A binder for this site on thiamine biosynthesis protein S from Chrysochromulina must cover a largely nonpolar surface, rich in aromatic side chains and spread over strands, loops and a helix, while satisfying the backbone groups exposed there. The effects on binding described here, like the structures, are inferred by computation and have not been observed.

Target sequence: MQKQLKILKINGFKCFFQEPFSVLELTNYMGFNKNVIVVDYNGYILEVTSWPKTFLKHNDCLEILSMAGGG

Starting nanobody: QVQLVESGGGLVQAGGSLRLSCAASGIFGMFRLWAWYRQDPGKQRALVARINSSGDTDYDDSVKGRFTISRDNAKNTVHLQMNSLKPEDTAVYYCNASFPFFLFEYWGQGTQVTVSS

Folding the sequences together gives this model.
């Protein structure tokens, strides 16, 4: 039985995945420094404590933003 | 938007050296796999070298011992040091960066390398 491909958008780019991933696992895999980024999950800022409990679903949209630079 | 920007190509005499660089702009963290491909006129793109996140490398037999791929994770860049260049190395060189687990890859627009005798 073939696993179904799911679609995820990261910063506007279409990505495909089969296995469930949490937001924490995603940020680890992509090598982000978690202390300097903000994750917008489907239009909402996702606090870091929620990353291990938030699992990516088909058609989810992530915007990963840098907190670098004050004003 | 993410772009891969190659640099370092050009014209060089046989026996010379060039260093290609490819930098990712935008926010993608650290790509898991980088590669260089080249395309001879009228042919398909062919793998030249690749390097994974652990630093493991793989080279086409025609360039082993002459070319060295390296990555700088802090700058999210990849380099190809090309030594002992031959006219047969003349091609457009493309960088490729990917997160294979997501079936996600990005290509640069290519940089011309021309090796004259």
């Amino acid at each position: 039985m073939q696993k179904q491909l799911k679609i995820l958008k990261i910063n506007g780019f279409k990505c495909f995945f089969q296995e469930p991933f949490s937001v924490l696992e995603l940020t680890n895999y992509m090598g982000f420094n978690k202390n300097v980024i903000v994750v917008d999950y489907n239009g909402y800022i996702l606090e870091v404590t929620s990353w291990p409990k938030t699992f990516l679903k088909h058609n989810d949209c992530l915007e990963i933003l840098s907190m670098a630079g004050g004003g | 938007q993410v772009q891969l920007v190659e640099s370092g190509g050009g014209l060089v005499q046989a026996g010379g050296s060039l260093r290609l660089s490819c930098a990712a702009s935008g926010i993608f963290g650290m790509f898991r796999l980088w590669a260089w491909y080249r395309q001879d006129p009228g042919k398909q793109r062919a793998l030249v070298a690749r390097i994974n996140s652990s630093g493991d490398t793989d080279y086409d037999d025609s360039v082993k011992g002459r070319f060295t791929i390296s990555r700088d994770n802090a700058k999210n860049t990849v380099h190809l040091q090309m030594n002992s260049l031959k006219p047969e190395d003349t091609a457009v060189y493309y960088c490729n960066a990917s997160f294979p687990f997501f079936l996600f890859e990005y290509w640069g627009q290519g940089t011309q390398v021309t090796v004259s005798s």

Numbering is sequential along each chain, with no antibody scheme. Each step mutates the reference, the best design so far.

Step 1 changes arginine 32 to glutamate in CDR1 and phenylalanine 99 to methionine in CDR3, giving a poorer predicted binder. Both original residues lie against target Tyr29, and binder Phe99 also meets target Met30. The variant has no reliable pose, so the effects of charge reversal and ring removal cannot be separated.

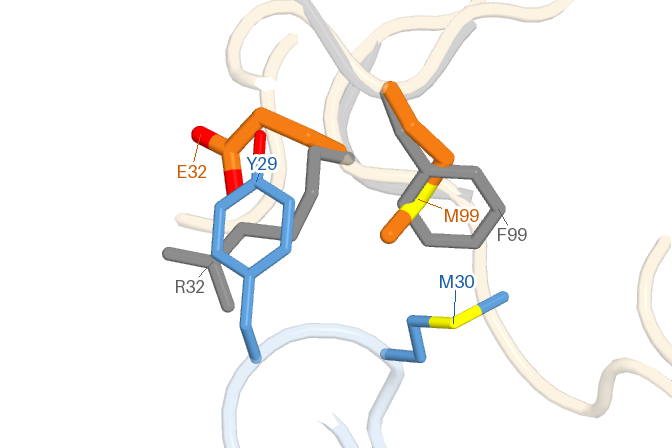
Arginine 32 to glutamate and phenylalanine 99 to methionine, overlaid on the reference pose near target Tyr29 and Met30, with old side chains gray, new ones orange and target residues blue. Only one of the repeated predictions is pictured each time, with dashes for its possible hydrogen bonds; the text goes by what most predictions agree on, which may be fewer bonds.

Step 2, arginine 32 to glycine with phenylalanine 102 to isoleucine, is predicted to be damaging. In the reference, binder Phe102 of CDR3 fills a nonpolar patch of target Cys15, Phe21, Leu26, Tyr29 and Met30. Glycine leaves no side chain to cover target Tyr29, a possible cost, but the variant cannot be placed with confidence.

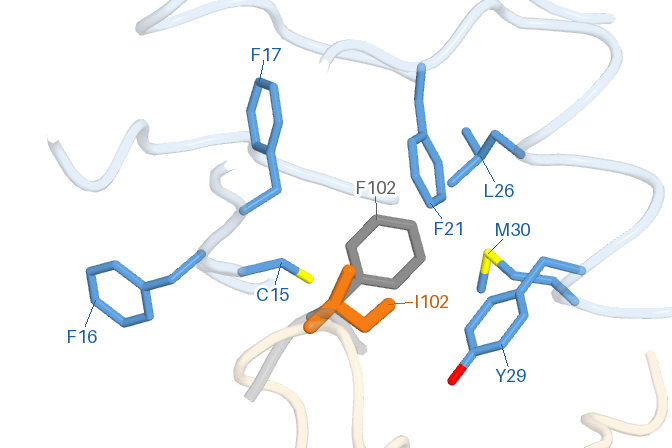
Phenylalanine 102 to isoleucine, overlaid on the reference pose near target Cys15, Phe21, Leu26 and Tyr29.

Step 3 combines arginine 32 to lysine with phenylalanine 104 to leucine, and the result is a better predicted binder. Lysine keeps the packing on target Tyr29 and adds a hydrogen bond to its backbone, while leucine, in CDR3, still covers target Phe13 and Cys15. Binder Val2 loses contact with target Phe13, and binder Ile27 its backbone hydrogen bond to target Asn11. Neither mutation is isolated, and both enter the reference.

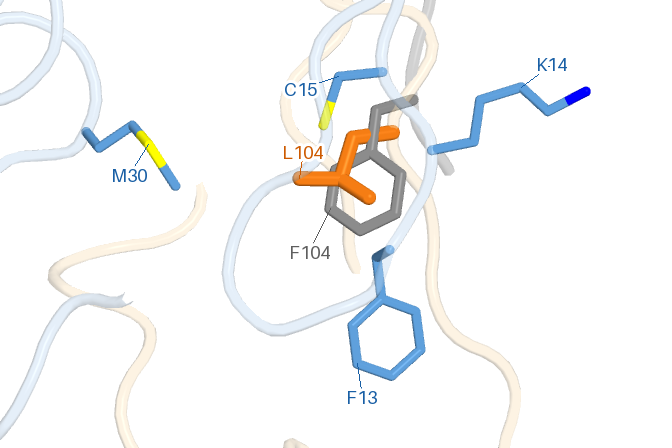
Phenylalanine 104 to leucine beside target Phe13 and Cys15.

In step 4, phenylalanine 101 to arginine is predicted to be tolerated, leaving the reference unchanged. This CDR3 position retains its packing and backbone hydrogen bond with target Tyr29 and now reaches target Phe21, although binder Phe102 loses target Met30. Arginine's long aliphatic stem can apparently stand in for the ring.

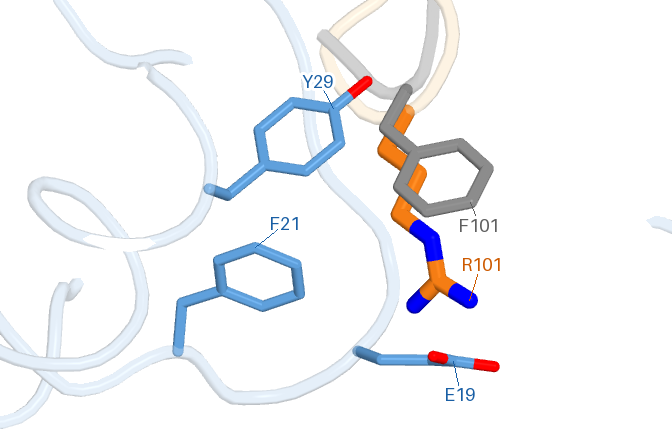
Phenylalanine 101 to arginine near target Glu19, Phe21 and Tyr29.

Step 5, phenylalanine 101 to valine with tyrosine 106 to methionine, is predicted to be neutral and is not retained. Valine meets target Phe21 and Tyr29 and preserves the backbone hydrogen bond, which needs no particular side chain. Methionine, at the end of CDR3, takes over the contact with target Phe13.

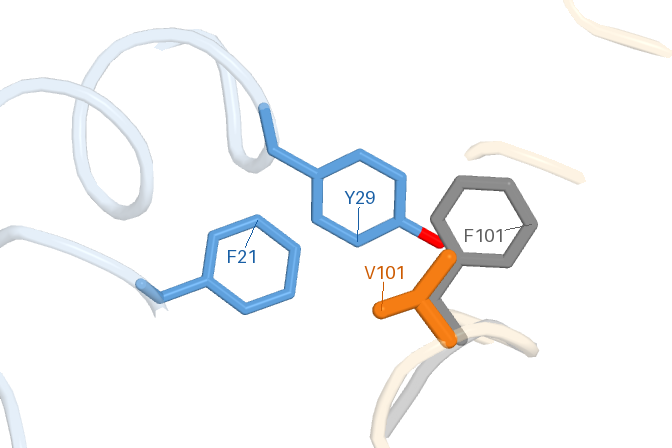
Phenylalanine 101 to valine beside target Phe21 and Tyr29.

Step 6 changes isoleucine 27 to histidine and proline 100 to phenylalanine, producing a much poorer predicted binder. Binder Ile27 in CDR1 rests on target Phe32 and Ile64, whereas binder Pro100 only grazes target Tyr29. No dependable pose emerges; a polar ring on a nonpolar patch and loss of proline's restraint on CDR3 are both plausible causes.

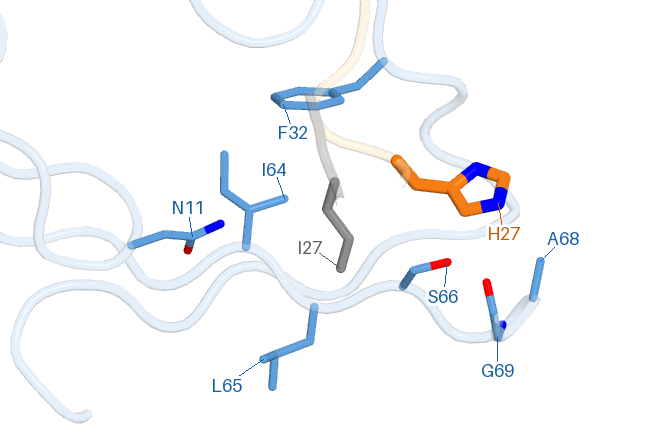
Isoleucine 27 to histidine near target Asn11, Phe32 and Ile64.

In step 7, isoleucine 27 to valine alone is predicted to be damaging. Valine makes no stable target contact, suggesting that it is too short to reach target Phe32 and Ile64. New contacts, from binder Val2 to target Phe13 and binder Phe101 to target Glu19, evidently do not compensate.

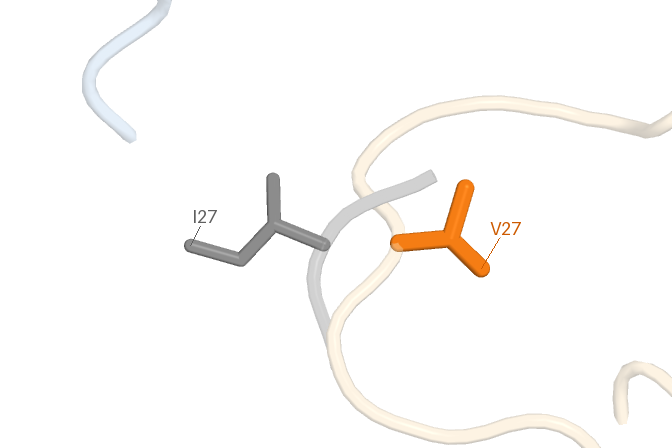
Isoleucine 27 to valine, with the old binder overlaid on the new pose and no target residue near enough to draw.

Step 8, leucine 103 to threonine in CDR3, is predicted to be tolerated but is not adopted. The smaller, more polar residue still lies on target Phe16, so this contact seems to ask little of the side chain.

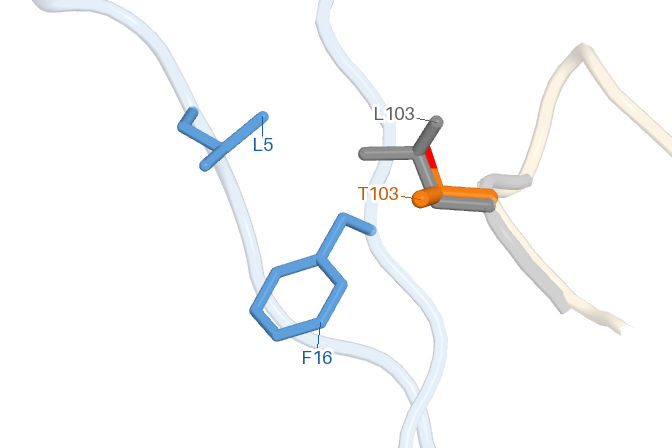
Leucine 103 to threonine near target Leu5 and Phe16.

Step 9 changes tyrosine 106 to phenylalanine, which yields a better predicted binder and the new reference. Either ring packs against target Phe13, and dropping the hydroxyl may suit that nonpolar neighbor. Binder Ile27 also regains its backbone hydrogen bond to target Asn11 while losing target Phe32, so the benefit may be partly indirect.

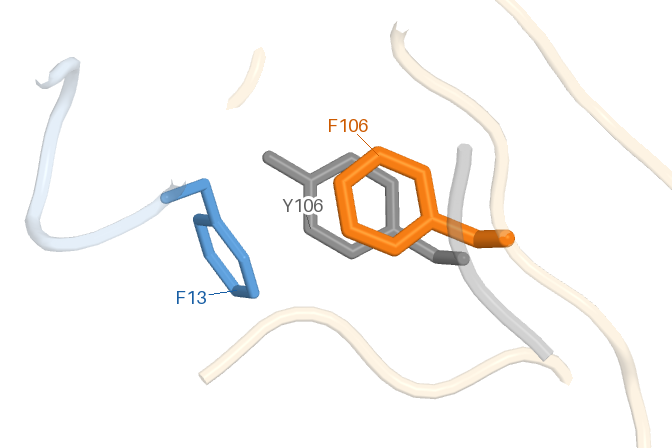
Tyrosine 106 to phenylalanine beside target Phe13.

Step 10 pairs isoleucine 27 to leucine with leucine 104 to tyrosine and is predicted to be damaging. Binder Leu27 trades the hydrogen bond to target Asn11 for packing on target Phe32, Ile64, Leu65 and Ser66. Binder Tyr104 extends beyond target Cys15 to Ile10, Phe13 and Met30, and hydrogen bonds to the Ile10 backbone. These richer contacts do not explain the decline.

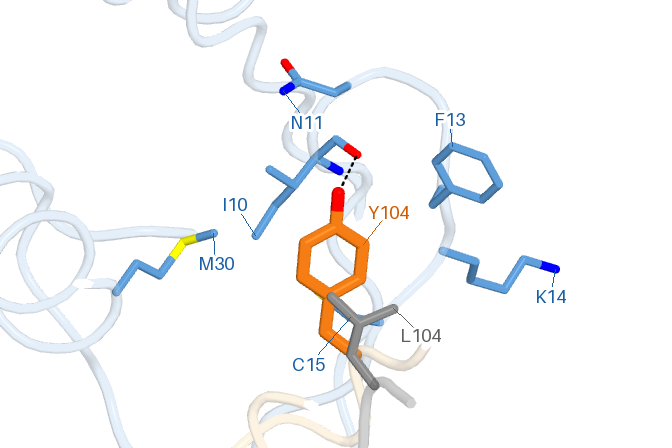
Leucine 104 to tyrosine among target Ile10, Phe13, Cys15 and Met30.

In step 11, phenylalanine 102 to isoleucine is predicted to be advantageous and is carried forward. Isoleucine gives up target Ile10, Phe17 and Tyr29 but keeps Cys15, Phe21, Leu26, Met30 and the backbone hydrogen bond with Phe16. A compact branched residue may fit this patch with less strain. The result points to binder Gly32 as the liability in step 2, although the background has since changed.

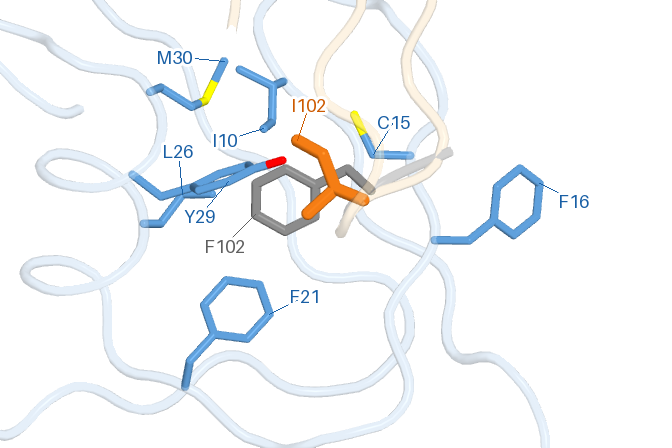
Phenylalanine 102 to isoleucine among target Cys15, Phe21, Leu26 and Met30.

Step 12, phenylalanine 99 to leucine with leucine 104 to phenylalanine, gives a far poorer predicted binder. Position 99 still meets target Tyr29 and Met30, and position 104 target Phe13 and Cys15. Binder Ile102 loses target Met30, while binder Ile27 and Leu103 gain contacts. Such modest shifts hardly account for the loss, which may reflect shape fit at either mutated position.

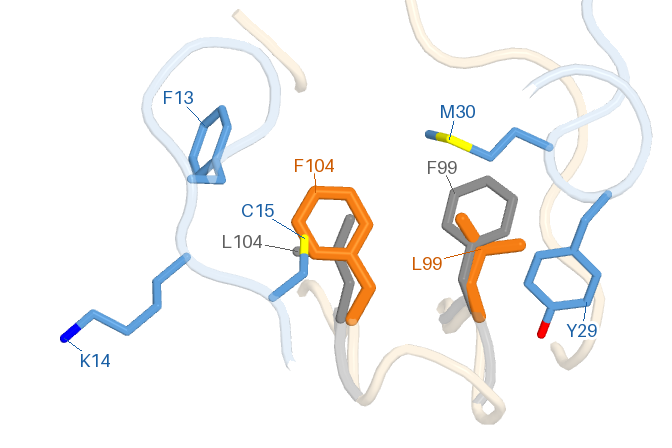
Phenylalanine 99 to leucine and leucine 104 to phenylalanine near target Phe13, Cys15, Tyr29 and Met30.

Step 13 changes methionine 30 to arginine in CDR1 and leucine 103 to asparagine; the pair is predicted to be tolerated, and the reference stands. Position 30 exchanges a backbone hydrogen bond with target Met30 for packing on target Gly31. Asparagine stays on target Phe16, again suggesting that position 103 accepts polar residues.

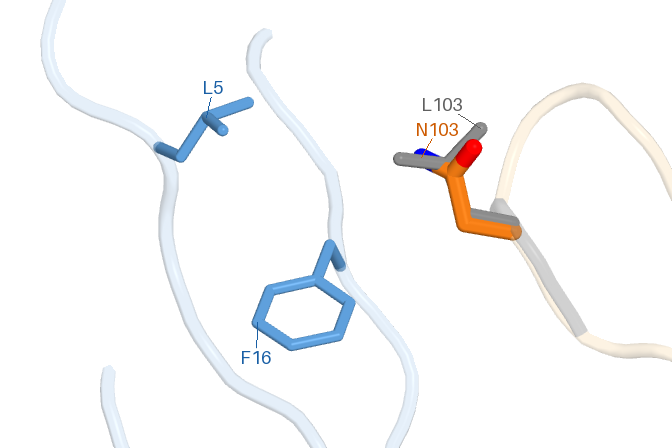
Leucine 103 to asparagine near target Leu5 and Phe16.

In step 14, phenylalanine 28 to isoleucine with isoleucine 102 to tyrosine is predicted to be severely damaging. Position 28 in CDR1 goes from brushing target Met30 and Phe32 to packing on that methionine. Tyrosine keeps target Leu26 and the backbone bond to Phe16, but swaps Cys15, Phe21 and Met30 for Phe17 and Tyr29. Its bulk and hydroxyl may fit the patch badly, though the other mutation could contribute.

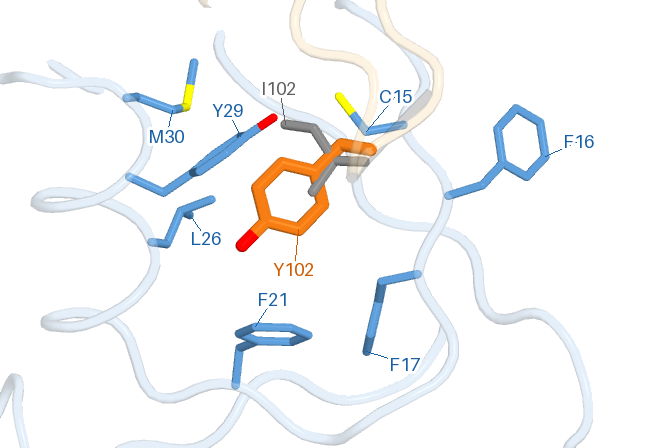
Isoleucine 102 to tyrosine near target Phe16, Phe17, Leu26 and Tyr29.

Step 15, isoleucine 27 to leucine alone, is predicted to be neutral and is not kept. Leucine settles on target Phe32, Ile64, Leu65 and Ser66, where isoleucine now makes only glancing contact. This implicates binder Tyr104 in step 10, with the caveat that position 102 differed then.

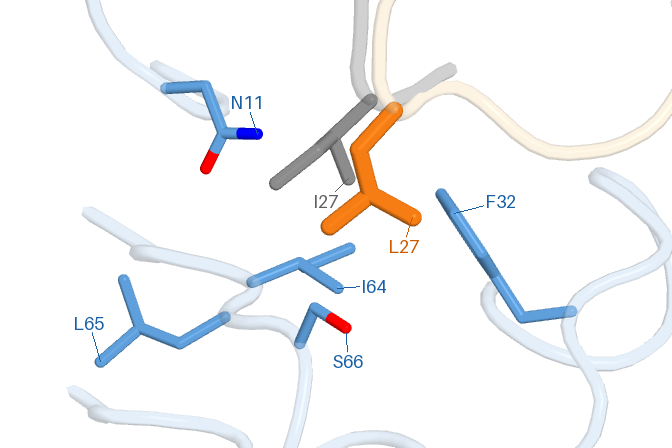
Isoleucine 27 to leucine near target Phe32, Ile64, Leu65 and Ser66.

Step 16 combines glycine 29 to serine in CDR1 with phenylalanine 101 to arginine, giving a better predicted binder that becomes the reference. Glycine only skims the target, and serine has no lasting contact. Arginine keeps its interactions with target Tyr29, packs on target Phe21 and forms a salt bridge with target Glu19, absent in step 4. Nearby, binder Ile27, Phe28 and Met30 gain packing, while the last loses its backbone hydrogen bond. The salt bridge, an altered CDR1 conformation or both could be responsible.

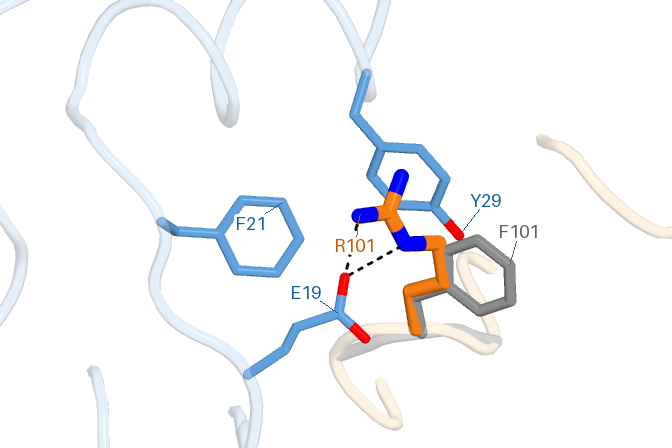
Phenylalanine 101 to arginine near target Glu19, Phe21 and Tyr29.

Step 17, proline 100 to tryptophan with leucine 104 to tyrosine, is predicted to be strongly damaging. Large rings replace a proline at the edge of target Tyr29 and a leucine seated on target Phe13 and Cys15. Crowding is plausible, but the variant has no trustworthy pose to confirm it.

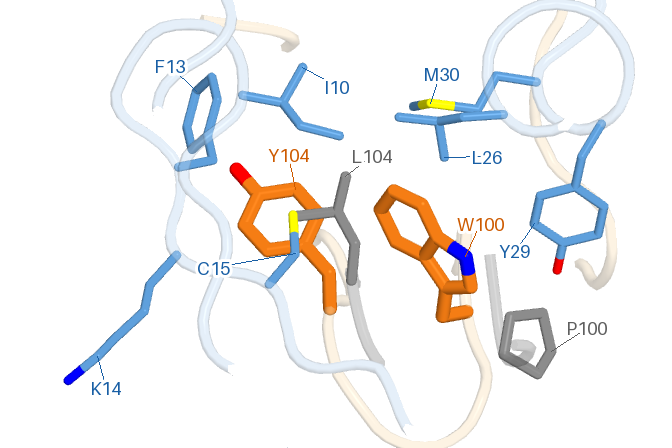
Proline 100 to tryptophan and leucine 104 to tyrosine, overlaid on the reference pose near target Phe13, Cys15 and Tyr29.

The best design is that of step 16, a far better predicted binder than the start, with a confidently modelled interface. It carries Ser29, Lys32, Arg101, Ile102, Leu104 and Phe106.

Final nanobody: QVQLVESGGGLVQAGGSLRLSCAASGIFSMFKLWAWYRQDPGKQRALVARINSSGDTDYDDSVKGRFTISRDNAKNTVHLQMNSLKPEDTAVYYCNASFPRILLEFWGQGTQVTVSS

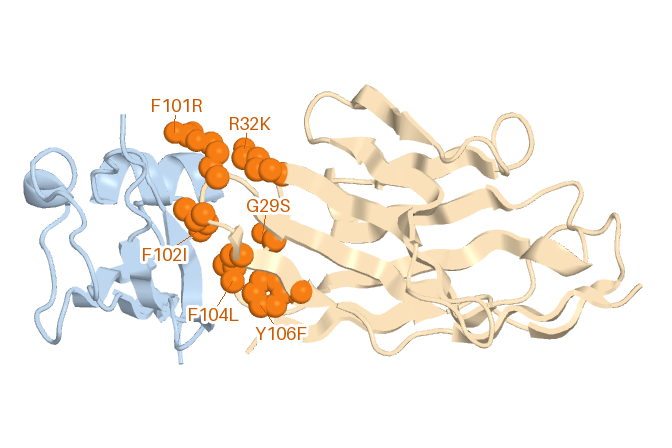
The final complex, with the target pale blue, the binder pale orange and side chains that differ from the start as orange spheres.

The predictions favor a nonpolar CDR3 core in which fit matters more than size. Isoleucine at binder position 102 occupies the patch of target Cys15, Phe21, Leu26 and Met30, with its backbone bonded to target Phe16. Phenylalanine at 106 and leucine at 104 cover target Phe13, and phenylalanine at 99 covers target Tyr29 and Met30. In CDR1, position 27 prefers isoleucine or leucine facing target Phe32 and Ile64, beside the binder's Phe28. Lysine at 32, bonding to the target Tyr29 backbone, and arginine at 101, reaching target Glu19, are favored only as parts of paired mutations. Position 103 is permissive. The predictions disfavor valine at 27 and, on evidence from paired mutations, glycine or glutamate at 32, smaller residues at 99, tyrosine at 102, and aromatic rings introduced at 100 or 104.